Mutating a minibinder against a Verrucomicrobiota [Fe-S]-binding protein

The target was an [Fe-S]-binding protein from Verrucomicrobiota: MTTPTTHSGSTGPKVGSEKLVKLSEAAASHLMGLLQKKEYPMGALKVSVVGGGCSGLQYQMELVPGAGPKDIVVESRGVRISVDPKSAVFISGSEVDFSTDLLKGGFRVTNPNARATCSCGDSFST

The starting minibinder was: SQQRQELMQRLLPELIVRAPRWLAENGDDDDAYADWILDELEVVYVVVDGGDAAAARARIAARKAQ

Backbone model:
């Protein structure tokens, strides 16, 4: 194939690195399955931070059909993560993990740069 | 390392304080903000890995001038 068409979404999202946010292997595998089930071929995991939770920041995660046009996009292990730019500094250095543990199952965010984070209120929606 | 993590914990809060000021000074332009915050984070990542902040900023400036 030699069609060098410059295909534009060129005013689209900014590209970040895995230093901003990344997925564990378990999280990426699970998300790929969910994106396929939702039929989101350009889909992404939207990650943002809101106030709330126990007494600190709460991570919000949502499957979206495409990265927001003003979001920062990071590709990790074959899956797109869409980061709200106003949340980026709070998210920097984090990893999204997934567990099938009956007591602690689901998606979780860990961030070694955070001083105190209550993770009991992290939310994931599809 | 512990030194890298300590630098990150020092540098990120300074950026958190500067970010809303930058937005107000630049007319609350969310697109320009996304570009700015990515560049500032790149500098932070370079510094915590032992690199030079001025060199990182020069590299970013050269990239944008193209």
């Amino acid at each position: 194939m030699t069609t060098p068409t410059t295909h534009s979404g060129s005013t689209g999202p900014k590209v970040g690195s895995e230093k901003l946010v990344k997925l564990s292997e378990a999280a990426a595998s699970h998300l790929m399955g969910l994106l396929q089930k939702k039929e989101y071929p350009m889909g992404a995991l939207k990650v943002s931070v809101v106030g709330g939770g126990c007494s600190g920041l709460q991570y919000q995660m949502e499957l979206v059909p495409g990265a927001g046009p003003k979001d920062i996009v990071v590709e990790s292990r074959g899956v797109r993560i869409s980061v709200d730019p106003k949340s980026a500094v709070f998210i920097s250095g984090s990893e999204v993990d997934f567990s099938t543990d009956l007591l602690k199952g689901g998606f979780r965010v860990t961030n070694p740069n955070a001083r105190a984070t209550c993770s009991c209120g992290d939310s994931f929606s599809t | 390392s512990q030194q890298r993590q300590e630098l990150m914990q020092r540098l990120l809060p300074e950026l958190i304080v500067r970010a809303p000021r930058w937005l107000a000074e630049n007319g609350d332009d969310d697109d320009a903000y996304a570009d700015w915050i990515l560049d500032e984070l790149e500098v932070v990542y370079v510094v915590v890995d032992g690199g030079d902040a001025a060199a990182a900023r020069a590299r970013i400036a050269a990239r944008k001038a193209q």

All structures and binding outcomes here are in silico predictions, and none was measured.

The first mutant carried M8Q and D30N, and its predicted binding was about the same as the starting design's. In helix 1, Q8 hydrogen bonded to target N113, where methionine had rested. In helix 2, N30 gave up the aspartate's salt bridge to target K86. Either both changes mattered little or they cancelled out, and the start remained the working design.

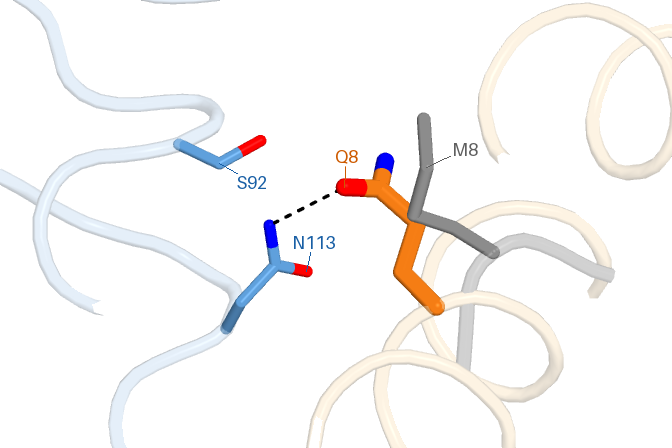
M8Q near target S92 and N113, with the old side chain gray, the new one orange and target residues blue. Here and below, any dashes link polar atoms that lie close in one sampled model; the discussion ignores those that don't recur across predictions.

With Q5M and Y45A in place, the binder was predicted to fall far short of the working design, and no reliable pose emerged. Q5 had hydrogen bonded to the backbone of target P112, while Y45 had lain against target K19 and hydrogen bonded to S92. Neither replacement side chain can make such bonds, and alanine also leaves a gap where the ring sat.

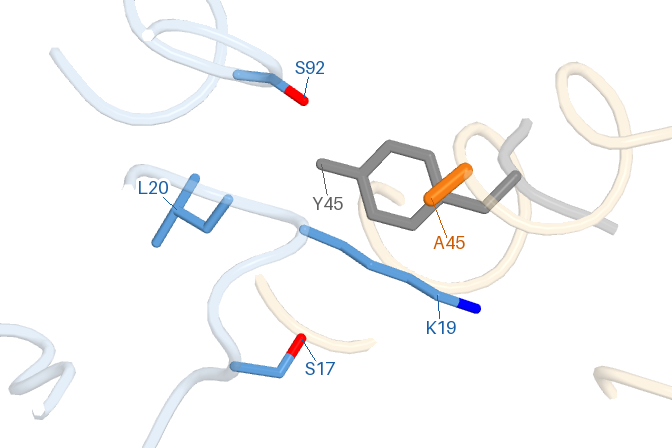
Y45A with target S17, K19, L20 and S92.

Following I16F and L41I, the modelled complex was much less stable and had no dependable arrangement. I16 had packed against target V89 and F90, and L41 against target A88. Both positions stayed hydrophobic, so shape may have been the problem: phenylalanine is bulkier, and isoleucine branches closer to the backbone than leucine.

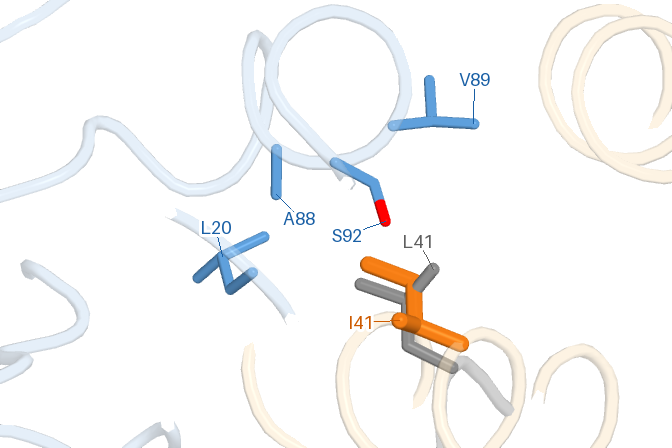
L41I with target L20, A88, V89 and S92.

The next mutant combined D31H and L41K, and the predicted verdict was strongly destabilizing for binding. D31 had only grazed target K14, whereas L41 had made a nonpolar contact with target A88. A charged lysine could be costly there, but the binder was not placed reliably enough to tell.

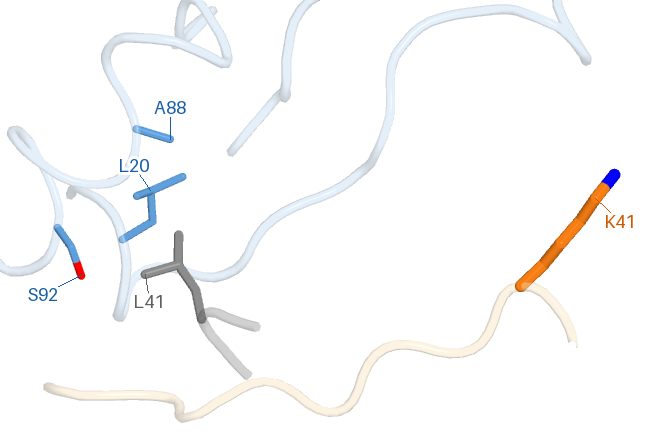
L41K laid onto the earlier design's pose, with target L20, A88 and S92.

I16W with D30Q was a predicted loss for binding. W16 kept the contacts with target V89 and F90 and added a hydrogen bond to the V89 backbone. Q30 lost the salt bridge to target K86, while binder D31 gained one to K70. The new interactions did not pay off, perhaps because the large indole fitted less well than isoleucine.

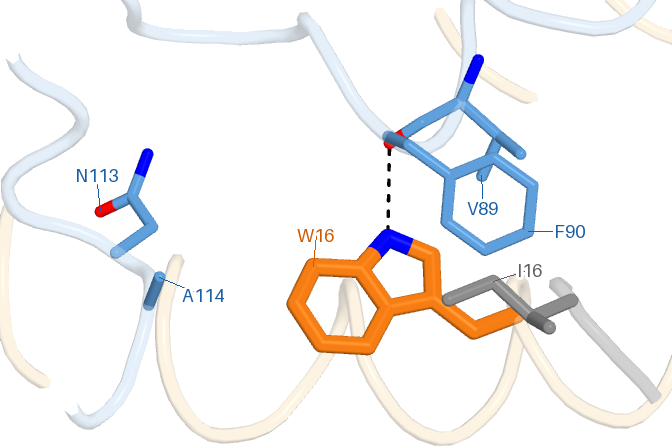
I16W with target V89, F90, N113 and A114.

With Q9Y and Y45W, predicted binding was weaker than for the working design. Y9 reached beyond target N113 to A114 and R115, hydrogen bonding to their backbones. W45 retained the tyrosine's interactions with target K19 and S92 and also touched L20. The interface looked richer, so the contacts do not explain the drop.

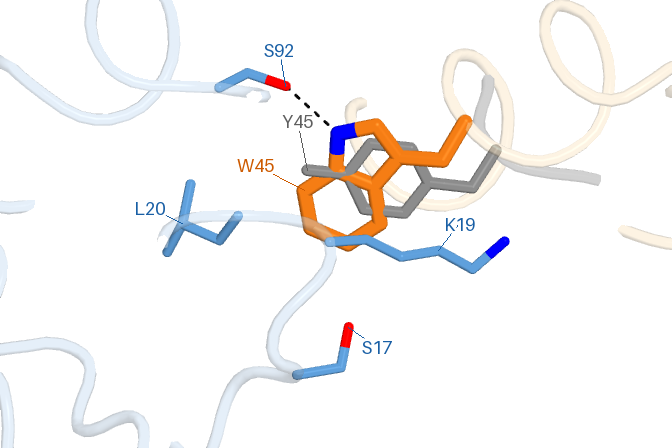
Y45W with target S17, K19, L20 and S92.

With M8F and L12M, the binder was predicted to outperform the working design by a wide margin. Position 8 moved from target N113 to S92 and P112, and position 12 from S92 and N113 to V89 and S92. Binder Q9 gained a hydrogen bond to the P112 backbone and I37 met V89, while L41 left A88. A flat ring suits a proline surface, and flexible methionine may have helped it settle, though their contributions could not be separated. This became the working design.

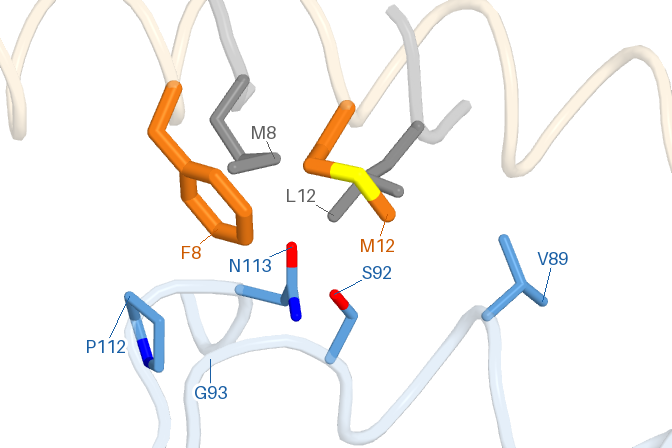
L12M and M8F with target V89, S92, G93, P112 and N113.

Following F8M and Y33F, the predicted complex was far less stable. M8 only brushed target N113, abandoning S92 and P112, whereas F33 still lay against target P85 and K86 as tyrosine had. Binder L15 also lost V89, and D30 lost its salt bridge to K86. Removal of the ring at position 8 looked the likelier cause, although the missing hydroxyl at 33 may have contributed.

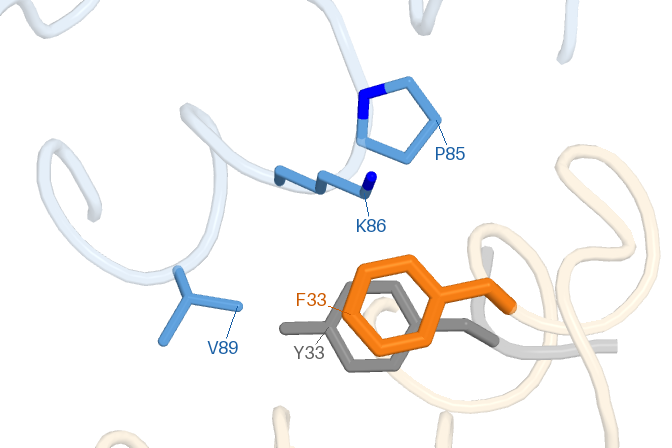
Y33F with target P85, K86 and V89.

F8Y together with D35H was computed to be destabilizing for binding. Y8 hydrogen bonded to target S92 and the backbone of S92 and G93, but its packing shifted from P112 to N113. H35 still touched target K14, without the aspartate's salt bridge. The new hydrogen bonds may not have repaid the lost charge pair and the cost of taking a hydroxyl out of water.

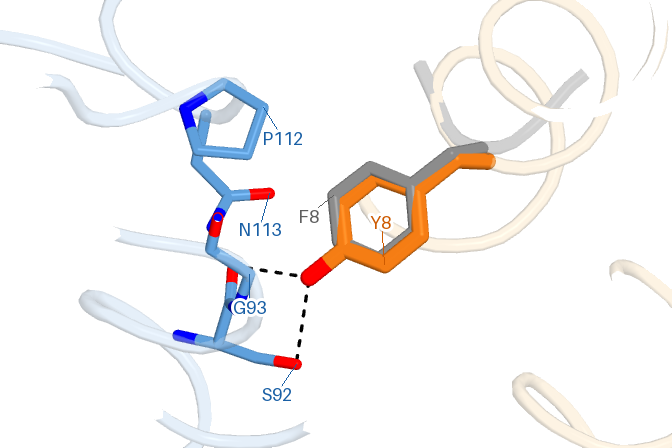
F8Y with target S92, G93, P112 and N113.

F8N with Y33V was a large predicted loss, leaving the binder's position uncertain. The mutant removed both the ring against target S92 and P112 and the ring against P85 and K86. Small, polar asparagine and short, branched valine probably could not cover those surfaces.

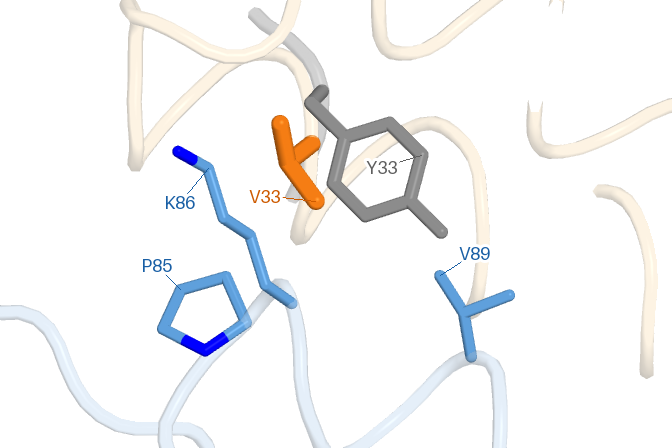
Y33V with target P85, K86 and V89.

With F8L and I37H, binding was predicted to be much weaker than for the working design, and no convincing pose was found. Leucine kept position 8 hydrophobic but lacked the flat face that had met target S92 and P112. Histidine put a polar ring where I37 had touched target V89. Either could have spoiled the fit.

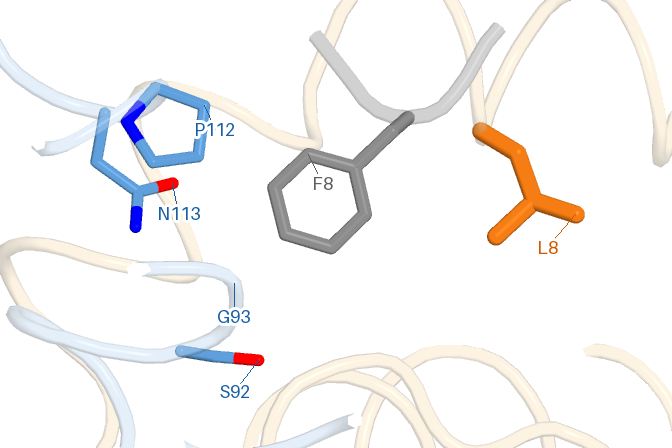
F8L laid onto the earlier design's pose, with target S92, G93, P112 and N113.

With Q5R and D30Q, the binder was predicted to outperform the working design. By now position 5 had no persistent target contact, as either glutamine or arginine, and Q30 hardly reached target K86, with which D30 had formed a salt bridge. The contacts offered no explanation for the gain, though they suggested that this bridge was dispensable. Both mutations were carried into the working design.

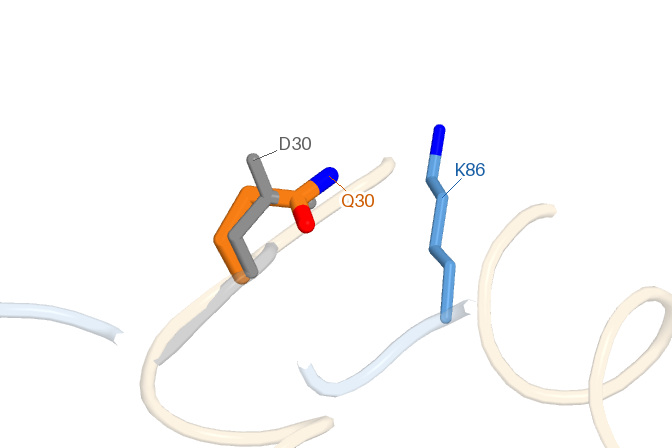
D30Q with target K86.

Following I16Q and Q30N, the modelled complex was less stable. Q16 stayed against target V89 and F90 and hydrogen bonded to the V89 backbone, but lost the touch of N113 that I16 made in the working design. N30, like Q30, scarcely met target K86, with which binder D28 now formed a salt bridge. A polar amide on a hydrophobic patch was the more plausible liability.

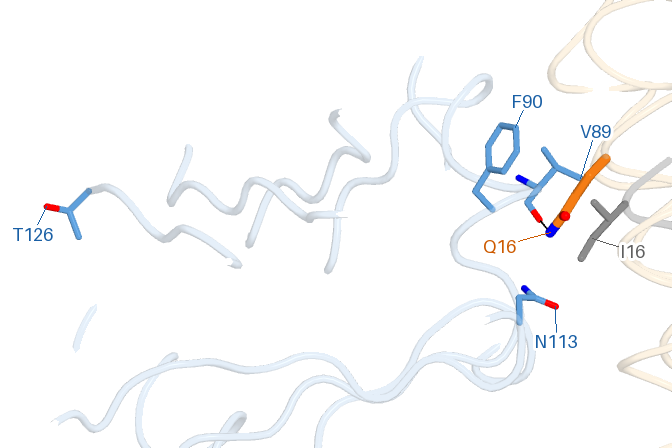
I16Q with target V89, F90, N113 and T126.

For F8Y paired with D49E, the predicted verdict was strongly destabilizing. Y8 again hydrogen bonded to target S92 and G93, this time keeping P112, and E49 preserved the salt bridge to target K19. No lost contact accounted for the result. A partly buried hydroxyl or the longer, more flexible acid might have carried a cost.

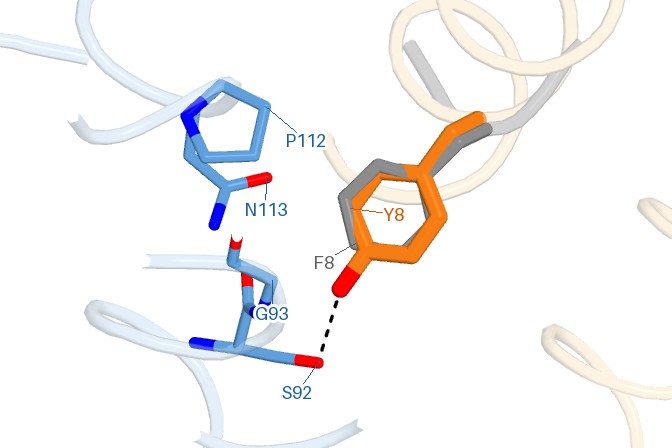
F8Y with target S92, G93, P112 and N113.

F8T with D35E was a large predicted loss for binding. T8 touched target N113 in place of S92 and P112, and E35 lost the salt bridge to target K14 despite keeping its charge. Binder I16, A19 and L23 also let go of target N113, V89 and K86, respectively, which suggested that helix 1 had loosened along its length.

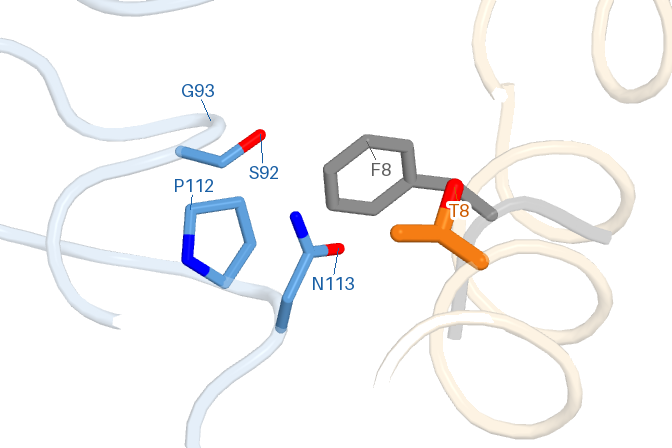
F8T with target S92, G93, P112 and N113.

With I16H and Y45W, predicted binding was far weaker than for the working design. H16 kept target V89, F90 and N113 and hydrogen bonded to the V89 backbone. W45 held on to target K19 and S92 and added G93, while binder L41 gained S92. The contacts again gave no clear cause, but that backbone bond had now accompanied a setback with tryptophan, glutamine and histidine alike.

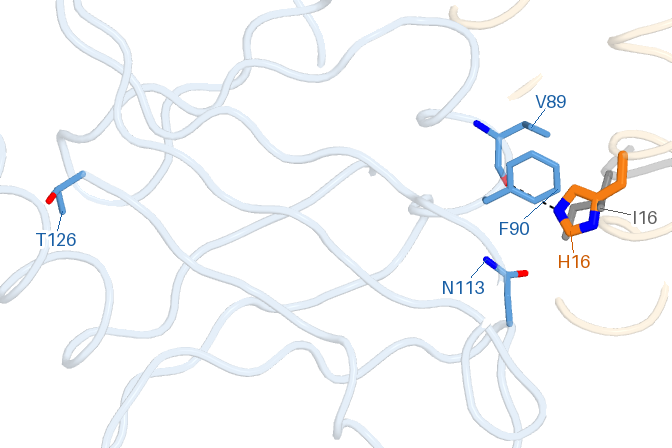
I16H with target V89, F90, N113 and T126.

With F8A and D49G, the binder was predicted to underperform the working design badly, with no trustworthy pose. Alanine removed the ring against target S92 and P112. Glycine removed the salt bridge to target K19 and may also have weakened helix 2.

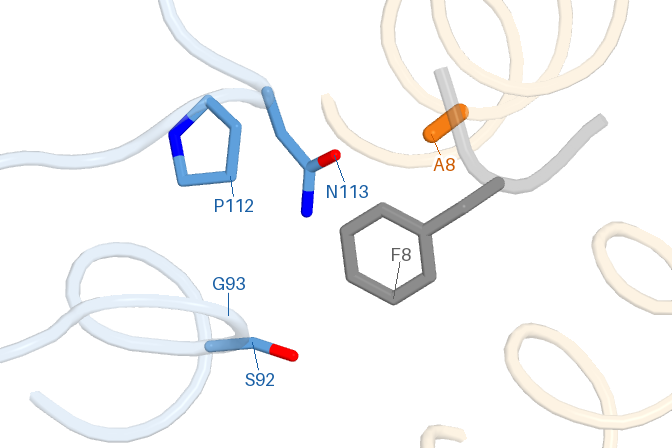
F8A with target S92, G93, P112 and N113.

The best design overall carried Q5R, M8F, L12M and D30Q. It had a confidently modelled interface and was predicted to bind far better than the start: SQQRRELFQRLMPELIVRAPRWLAENGDDQDAYADWILDELEVVYVVVDGGDAAAARARIAARKAQ

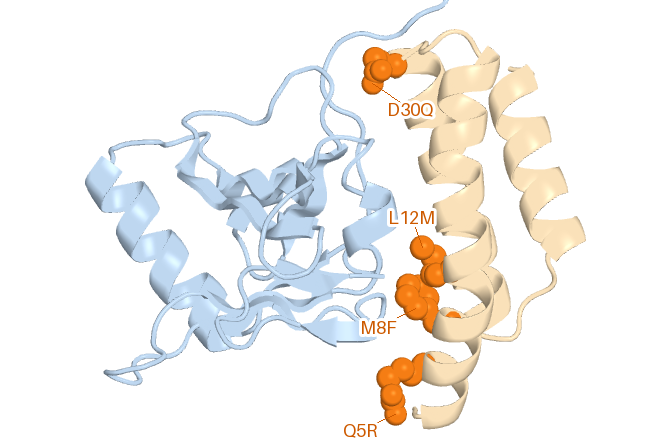
The whole final complex, with the target pale blue, the binder pale orange and side chains that differ from the start as orange spheres.

The predictions favored a binder with phenylalanine at position 8 against target S92 and P112, beside Q9 bonding to the P112 backbone. They favored nonpolar side chains around target V89, supplied by M12, L15, I16, A19 and I37, with I16 also covering F90. On helix 2, the preferred design kept Y33 against target P85 and K86, L38 against K14 and I72, and Y45 against K19 and S92. Its aspartates at 31, 35 and 49 paired with target K70, K14 and K19, whereas position 30 needed no charge.

Since mutations always came in pairs, the preferences at single positions are inferences. With that caveat, the predictions argued against replacing F8, even with tyrosine, against bulky or polar residues at 16, and against changing Y33, L41, Y45 or the aspartates at 35 and 49. Extra hydrogen bonds were a poor guide here, and well-fitted nonpolar packing appeared to count for more.